# Tuning an antibody Fv against an Arthrobacter Hpt domain

The starting design was an antibody Fv set against a largely helical face of an Hpt domain-containing protein from Arthrobacter pityocampae. Every structure and every effect on binding described here came from computation, not from experiment.

Target: MPPNADPDLPLLDLTVLGDLERQLGEPGPARAFVRDYIAAFGDRYLRLERSITDQDPAAALEAVLSLRSSSIMVGAERLAALASALGTAVSSASPGSARRALPELERCGLATIGKLETLYLDPV

Starting design: VH: EVQLVESGGGLVQPGGSLRLSCAASGFTFSDYHMNWVRQAPGKGLEWVGFIRNKRHGDTTEYSTSVKGRFTISRDNSKNTLYLQMNSLRAEDTAVYYCARQDSSPFLDFWGQGTLVTVSS VL: DIQMTQSPSSLSASVGDRVTITCRASSSIWNVHWYQQKPGKAPKLLIYDTDELQSGVPSRFSGSGSGTDYTLTISSLQPEDFATYYCQQMSNGILTFGQGTKLEIK

Modelled complex:
Amino acid sequence: MPPNADPDLPLLDLTVLGDLERQLGEPGPARAFVRDYIAAFGDRYLRLERSITDQDPAAALEAVLSLRSSSIMVGAERLAALASALGTAVSSASPGSARRALPELERCGLATIGKLETLYLDPV
Amino acid sequence: EVQLVESGGGLVQPGGSLRLSCAASGFTFSDYHMNWVRQAPGKGLEWVGFIRNKRHGDTTEYSTSVKGRFTISRDNSKNTLYLQMNSLRAEDTAVYYCARQDSSPFLDFWGQGTLVTVSS
Amino acid sequence: DIQMTQSPSSLSASVGDRVTITCRASSSIWNVHWYQQKPGKAPKLLIYDTDELQSGVPSRFSGSGSGTDYTLTISSLQPEDFATYYCQQMSNGILTFGQGTKLEIK
């Protein structure tokens, strides 16, 4: 039985953002994207939660795929995997599994944005 | 010790108005979505509508049979759910239940109901 | 709106019988929840999320299904199980109940 996330996946793979900065030739746009990602997370999670509560599969799939996509772009590997698993639960009409996955997804998301703040945006 | 207690039911003429209340206790009211469900005498359950919890902005949805005539509201400071019923019709005659809903849309706790009779 | 049709509308059964009540949605839905209602009482939640047993509900009750077809099963009917049973779903923020199945003692 699969866990909510593979415990070997890191919360964050900073090489993803490092590669993006090298590709762009400067860090500014990548750092701006990360700030927007962090600022939007709360609202994204609430929209996902609402779509599950309302039993709206199209809205749920849209919300979870958007979260997965943006998480991949910032290197949030564990959150992307949880979003993938939730997307599978939505697509297979398993909303009990989808509902039960929400607390761990929220916890992982909050931990991820904390790591982005401390390890990428404002390292000490 | 979750408790839901409906009140405000009674006899009203067609075209009239009535406001029902549901007093909640034993849980953090503002965290829960709240539903109204009615049951005409001898008939099945019919959903009236619901109001979402505080973090989802207390937004509402209604069944088509009552939309435009009924309004659901809540006062989170008084732990009270309301149903304002306007333009009442004979077919609105029913026992009205309030019911609690968590994150999935099942109704885990119900009040005992209050009777509304719409008769000329 | 999704229509929920229960079958049968009523049935008679004896204590110890295995009873199956079905609920069919007019189009594919995500989940079904089941309620028991005795005369003069509010409904009581039995099963949520299709197959999860509510706390305090005896294990003789079970649920299953997917898509448009869902069932409630009572494996060995007891005297206290004679009641009316309702299925319920929500789609896109709109909640609907089945018309009910009255279970009577034979």

HC and LC mark the antibody's heavy and light chains, and residues without either label belong to the target. Numbering is sequential along each chain, not by an antibody scheme.

CDR-H2 lay against L46, E49, R50 and D54, while CDR-H3 reached T53, Q55 and R99. In CDR-L1, LC W30 covered a mostly nonpolar patch that included P57, V90 and P95. CDR-L2 formed salt bridges with R99 and R100, and CDR-L3 made backbone hydrogen bonds with D54 and Q55. Each candidate was compared with the baseline, the best design up to that point.

## CDR-H3 and the light chain around T53, Q55 and R99

The first candidate was HC S103->G + LC N31->L. The CDR-H3 serine had a backbone hydrogen bond with T53 and lay against R99, while the CDR-L1 asparagine touched P95. The pair ranked far lower and was dropped. The complex could not be modelled reliably, so there were no new contacts to interpret.

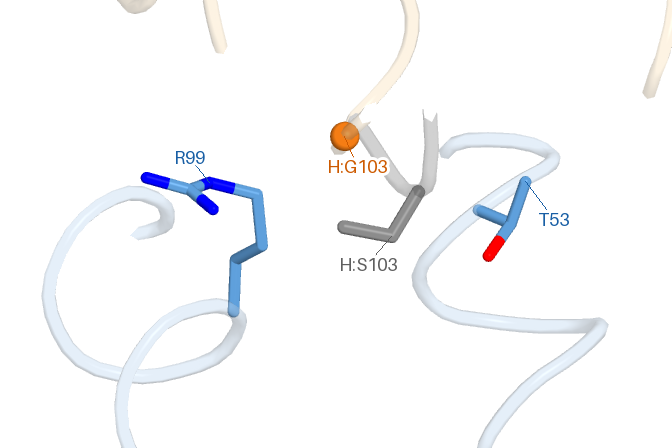
HC S103->G beside T53 and R99, with the old side chain in gray, the new one in orange and target residues in blue. The close-ups each come from a single predicted structure, whose polar contacts are dashed; the text follows the consensus of the predictions, so the two can differ.

HC S104->A changed the neighboring serine, which rested on R99. This candidate ranked far higher and became the baseline. Alanine kept the contact, HC P105 now reached R99 too, and LC D49 gained a salt bridge with R100, although HC H33 lost T53. A methyl group probably suited the hydrocarbon stretch of R99 better than a hydroxyl, which is costly to bury without a partner.

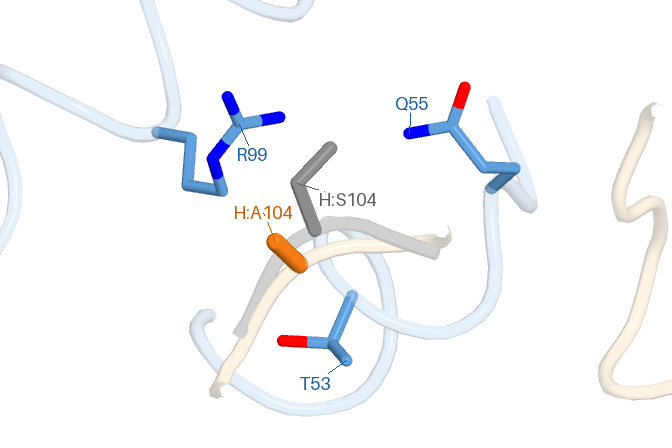
HC S104->A with target residues T53, Q55 and R99.

Next came HC S103->E + LC Q54->E. By now the serine only grazed E49, T53 and R99, and the CDR-L2 glutamine had no lasting target contact. The result ranked higher, and both mutations were kept. HC E103 lay against E49 and T53 and hydrogen-bonded to T53, while LC E54 stayed clear of the target. The added contact may have outweighed repulsion from E49, but the two mutations' shares were unknown.

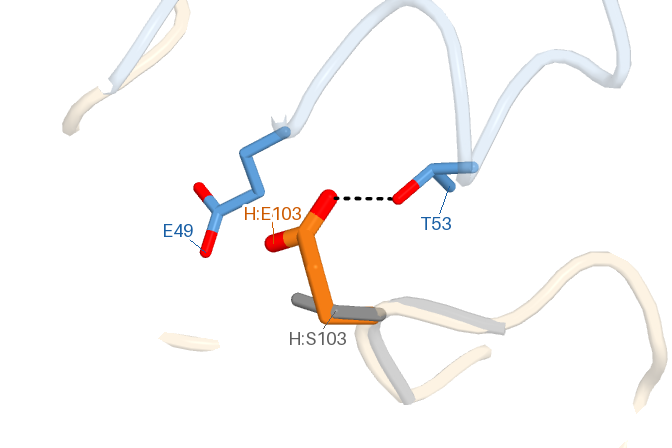
HC S103->E with target residues E49 and T53.

LC N31->Q + LC L95->M replaced the asparagine on P95 and a CDR-L3 leucine with no steady hold on the target. It ranked higher, and both mutations joined the baseline. The longer glutamine touched Q55 as well as P95, whereas the methionine made no lasting contact. Extra reach was a plausible benefit, though an indirect effect of the methionine could not be excluded.

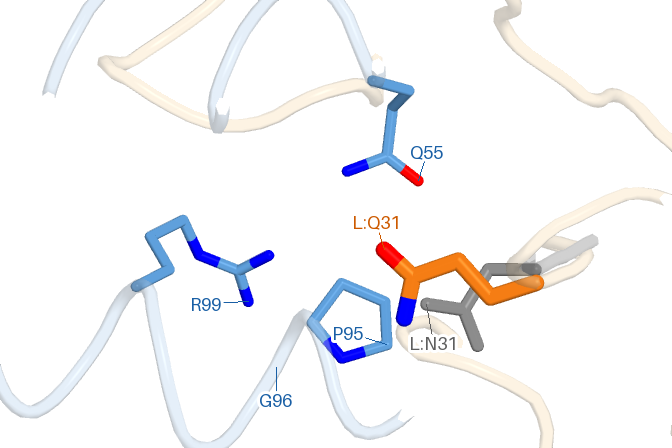
LC N31->Q with target residues Q55, P95, G96 and R99.

In HC P105->E + LC Q31->S, the proline had been resting on Q55 and R99, and the glutamine on Q55 and P95. The baseline stood, as this candidate ranked far lower. The glutamate hydrogen-bonded to Q55 and formed a salt bridge with R99, but the serine barely reached its neighbors and LC D49 lost R100. The new polar bonds may not have repaid the lost packing and the proline's rigidity.

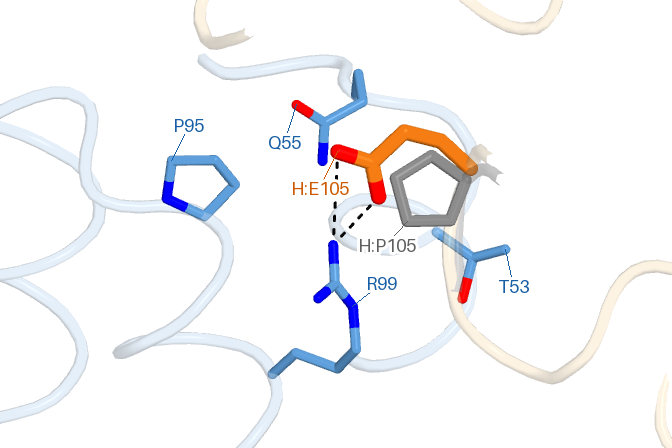
HC P105->E with target residues T53, Q55, P95 and R99.

HC E103->L + LC W30->Y altered the glutamate at E49 and T53 and the tryptophan spanning Q55, P57, V90, A93 and P95. It ranked lower and was set aside. Leucine only brushed the target, and tyrosine no longer reached Q55 or V90. The smaller ring probably covered the patch less well, although either mutation could have caused the drop.

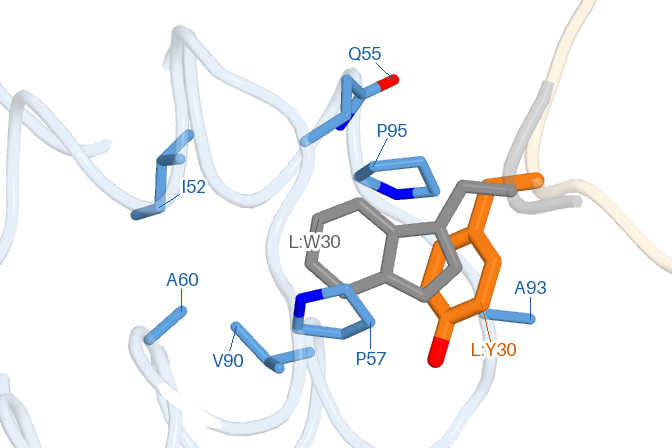
LC W30->Y with target residues including Q55, P57, V90, A93 and P95.

## CDR-H2 and CDR-H3 along the helix bearing E49 and R50

HC R52->L + LC S91->P changed an arginine that formed a salt bridge with D54 and lay against the like-charged R50, plus a CDR-L3 serine that skimmed D54 and Q55. This combination ranked far lower. Leucine kept R50 but lost the salt bridge, and the proline barely met D54. LC H33 gained a hydrogen bond to Q55, but LC M90 lost D54 and LC N92 lost its backbone bond with Q55, suggesting that proline had also disturbed CDR-L3.

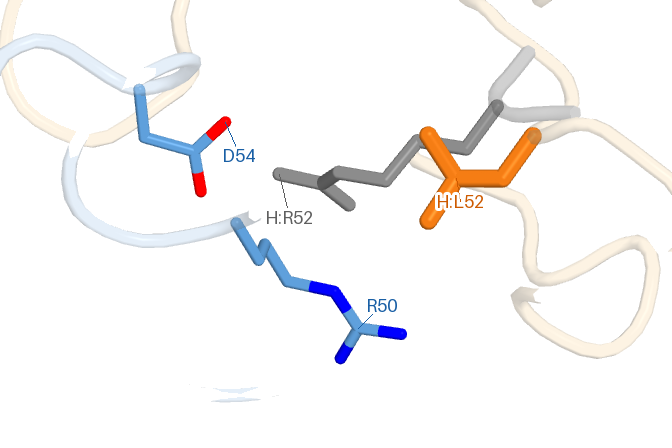
HC R52->L with target residues R50 and D54.

HC E103->V removed the glutamate that bonded to T53 and sat near the like-charged E49. The ranking was about the same, so glutamate stayed. Valine touched only E49, and HC R55 lost its salt bridge to that residue. Relief from repulsion may have offset these losses, and the T53 hydrogen bond appeared dispensable.

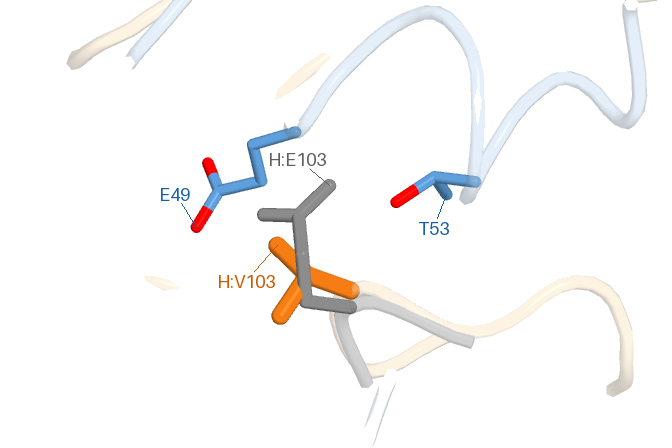
HC E103->V with target residues E49 and T53.

HC H56->Y replaced a CDR-H2 histidine that lay on L46 and R50 and hydrogen-bonded to E49. It ranked far lower. Tyrosine kept those contacts and added packing on E49, while in CDR-H3 HC E103 gained a backbone bond with T53 and HC P105 lost R99. The larger ring may have shifted the fit, but the contacts did not explain so large a fall.

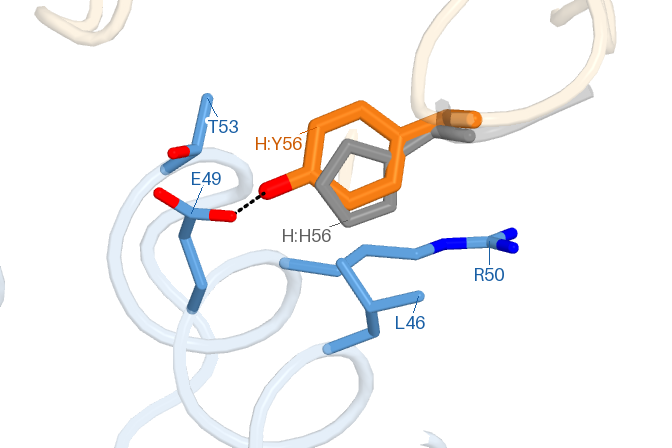
HC H56->Y with target residues L46, E49, R50 and T53.

With HC R52->T, the arginine touching R50 and bridging to D54 was changed alone. The candidate ranked lower. Threonine scarcely reached R50 and had no bond to D54, though HC T59 gained a hydrogen bond to R50. Arginine's reach and salt bridge were apparently worth the nearby positive charge.

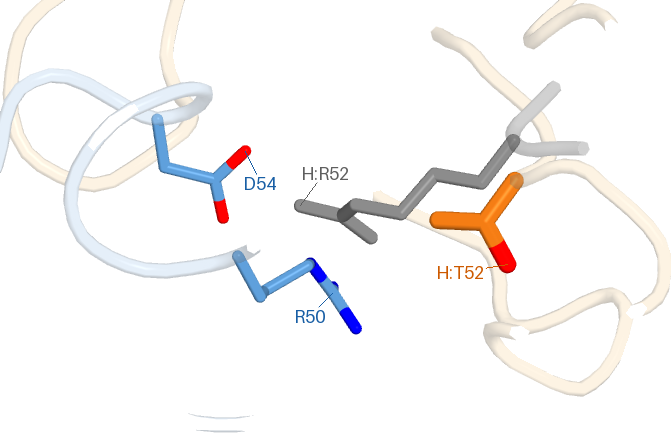
HC R52->T with target residues R50 and D54.

HC R52->Q + HC E103->Y exchanged both the arginine paired with D54 and the glutamate bonded to T53. Together they ranked far lower. No dependable binding geometry emerged, so the effects of losing the charge and adding a bulky ring could not be separated.

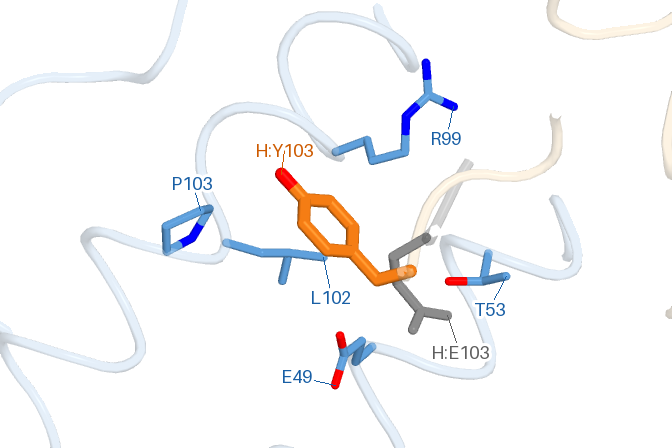
HC E103->Y with target residues including E49, T53 and R99.

## The loops facing R99 and R100

HC E103->G + LC D49->Y removed the glutamate at E49 and T53 along with the CDR-L2 aspartate that bridged to R99 and R100. This one ranked far lower. Glycine made backbone hydrogen bonds with T53 and R99, and tyrosine rested on G96. Other hydrogen bonds appeared, but the aspartate's salt bridges were gone and HC P105 left R99. Losing the acid beside the arginines was a likely cost, and glycine may also have loosened CDR-H3.

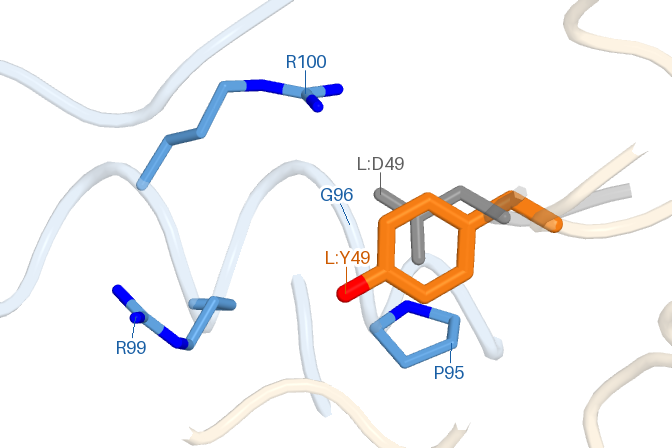
LC D49->Y with target residues P95, G96, R99 and R100.

HC P105->E, at the proline lying on Q55 and R99, was then tried alone. It ranked far lower, showing that this mutation needed no partner to do harm. Glutamate again bonded to Q55 and R99, while LC Q31 lost its contact with Q55. The site seemed to favor a compact, rigid ring over a flexible charged chain, even one offering a salt bridge.

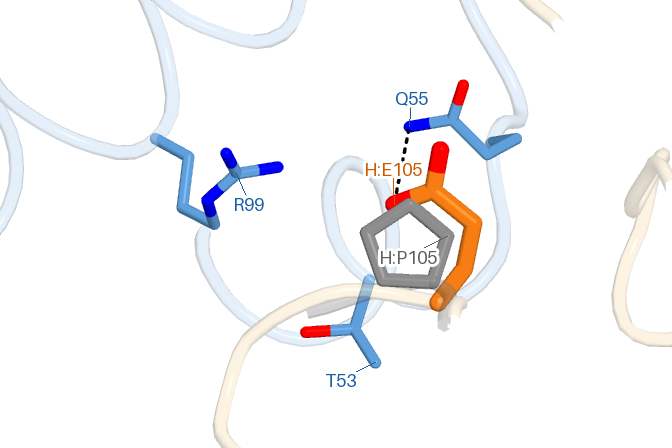
HC P105->E with target residues T53, Q55 and R99.

## The stretch from L46 to P57 and the neighboring helix

HC R55->Q neutralized a CDR-H2 arginine that lay on L46 and formed salt bridges with E49 and E106. The mutant ranked far lower. Glutamine kept L46 but neither salt bridge, which pointed to the positive charge as the important feature at this acidic site.

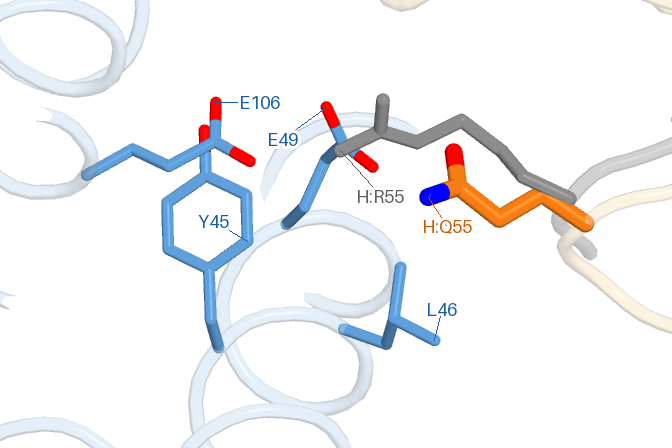
HC R55->Q with target residues Y45, L46, E49 and E106.

LC S91->R lengthened the CDR-L3 serine that only skimmed D54 and Q55. It ranked about level with the baseline and was not adopted. Arginine hydrogen-bonded to the Q55 backbone and touched P57, gains perhaps cancelled by the cost of fixing a long side chain in place.

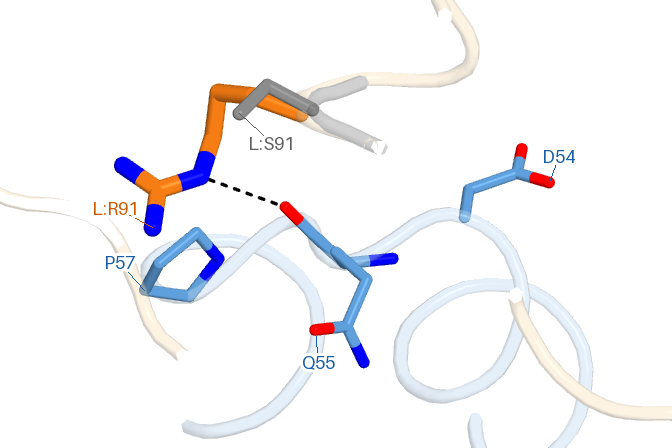
LC S91->R with target residues D54, Q55 and P57.

HC R52->Y + HC A104->G changed the arginine at R50 and D54 and the alanine on R99. The pair ranked lower. Tyrosine kept R50 and hydrogen-bonded to D54, while glycine barely met R99. HC H33 and HC T59 gained contacts, but HC P105 lost R99 and HC E103 lost its bond to T53. Both the missing charge and the missing methyl group may have counted.

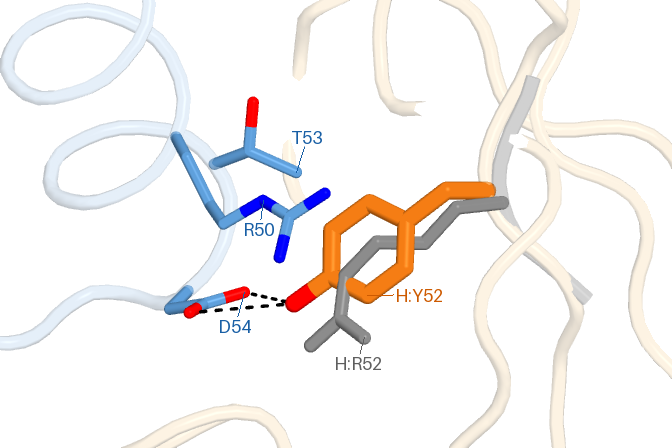
HC R52->Y with target residues R50, T53 and D54.

HC P105->W put tryptophan in place of the proline on Q55 and R99. It ranked far lower. The model found no trustworthy arrangement of the complex, perhaps because the bulky ring did not fit or the loop needed proline's constraint.

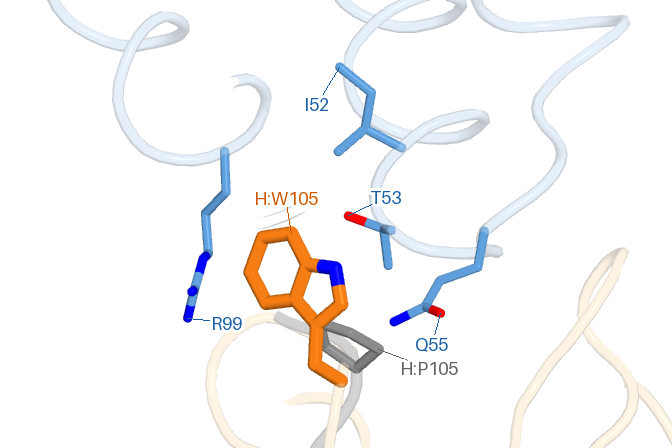
HC P105->W with target residues I52, T53, Q55 and R99.

## What this target wants from a binder

The best design carried HC S103->E + HC S104->A + LC N31->Q + LC Q54->E + LC L95->M. It ranked far higher than the start, and its interface was predicted with confidence.

Final design: VH: EVQLVESGGGLVQPGGSLRLSCAASGFTFSDYHMNWVRQAPGKGLEWVGFIRNKRHGDTTEYSTSVKGRFTISRDNSKNTLYLQMNSLRAEDTAVYYCARQDEAPFLDFWGQGTLVTVSS VL: DIQMTQSPSSLSASVGDRVTITCRASSSIWQVHWYQQKPGKAPKLLIYDTDELESGVPSRFSGSGSGTDYTLTISSLQPEDFATYYCQQMSNGIMTFGQGTKLEIK

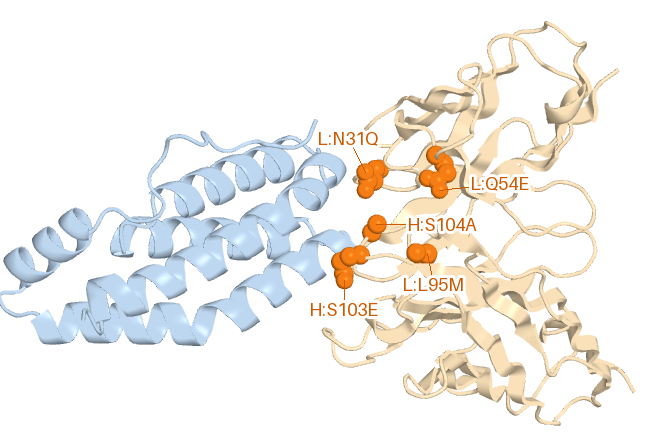
The whole final complex, with the target in pale blue, the binder in pale orange and side chains that differ from the start as orange spheres.

The predictions favored small, nonpolar side chains against R99, namely alanine at HC 104 and proline at HC 105. In CDR-H2, they favored arginine at HC 55 for E49 and E106, arginine at HC 52 for D54, and histidine over tyrosine at HC 56. HC 103 accepted glutamate or valine about equally.

On the light chain, the evidence came mostly from paired mutations and was less certain. It favored tryptophan at LC 30 over the P57 and P95 patch, glutamine at LC 31 reaching Q55, aspartate at LC 49 facing R99 and R100, and a CDR-L3 backbone bonded to D54 and Q55.

The predictions argued against removing either CDR-H2 arginine, enlarging HC 56, or putting an acidic or bulky residue at HC 105. A new hydrogen bond or salt bridge was not in itself enough to improve predicted binding.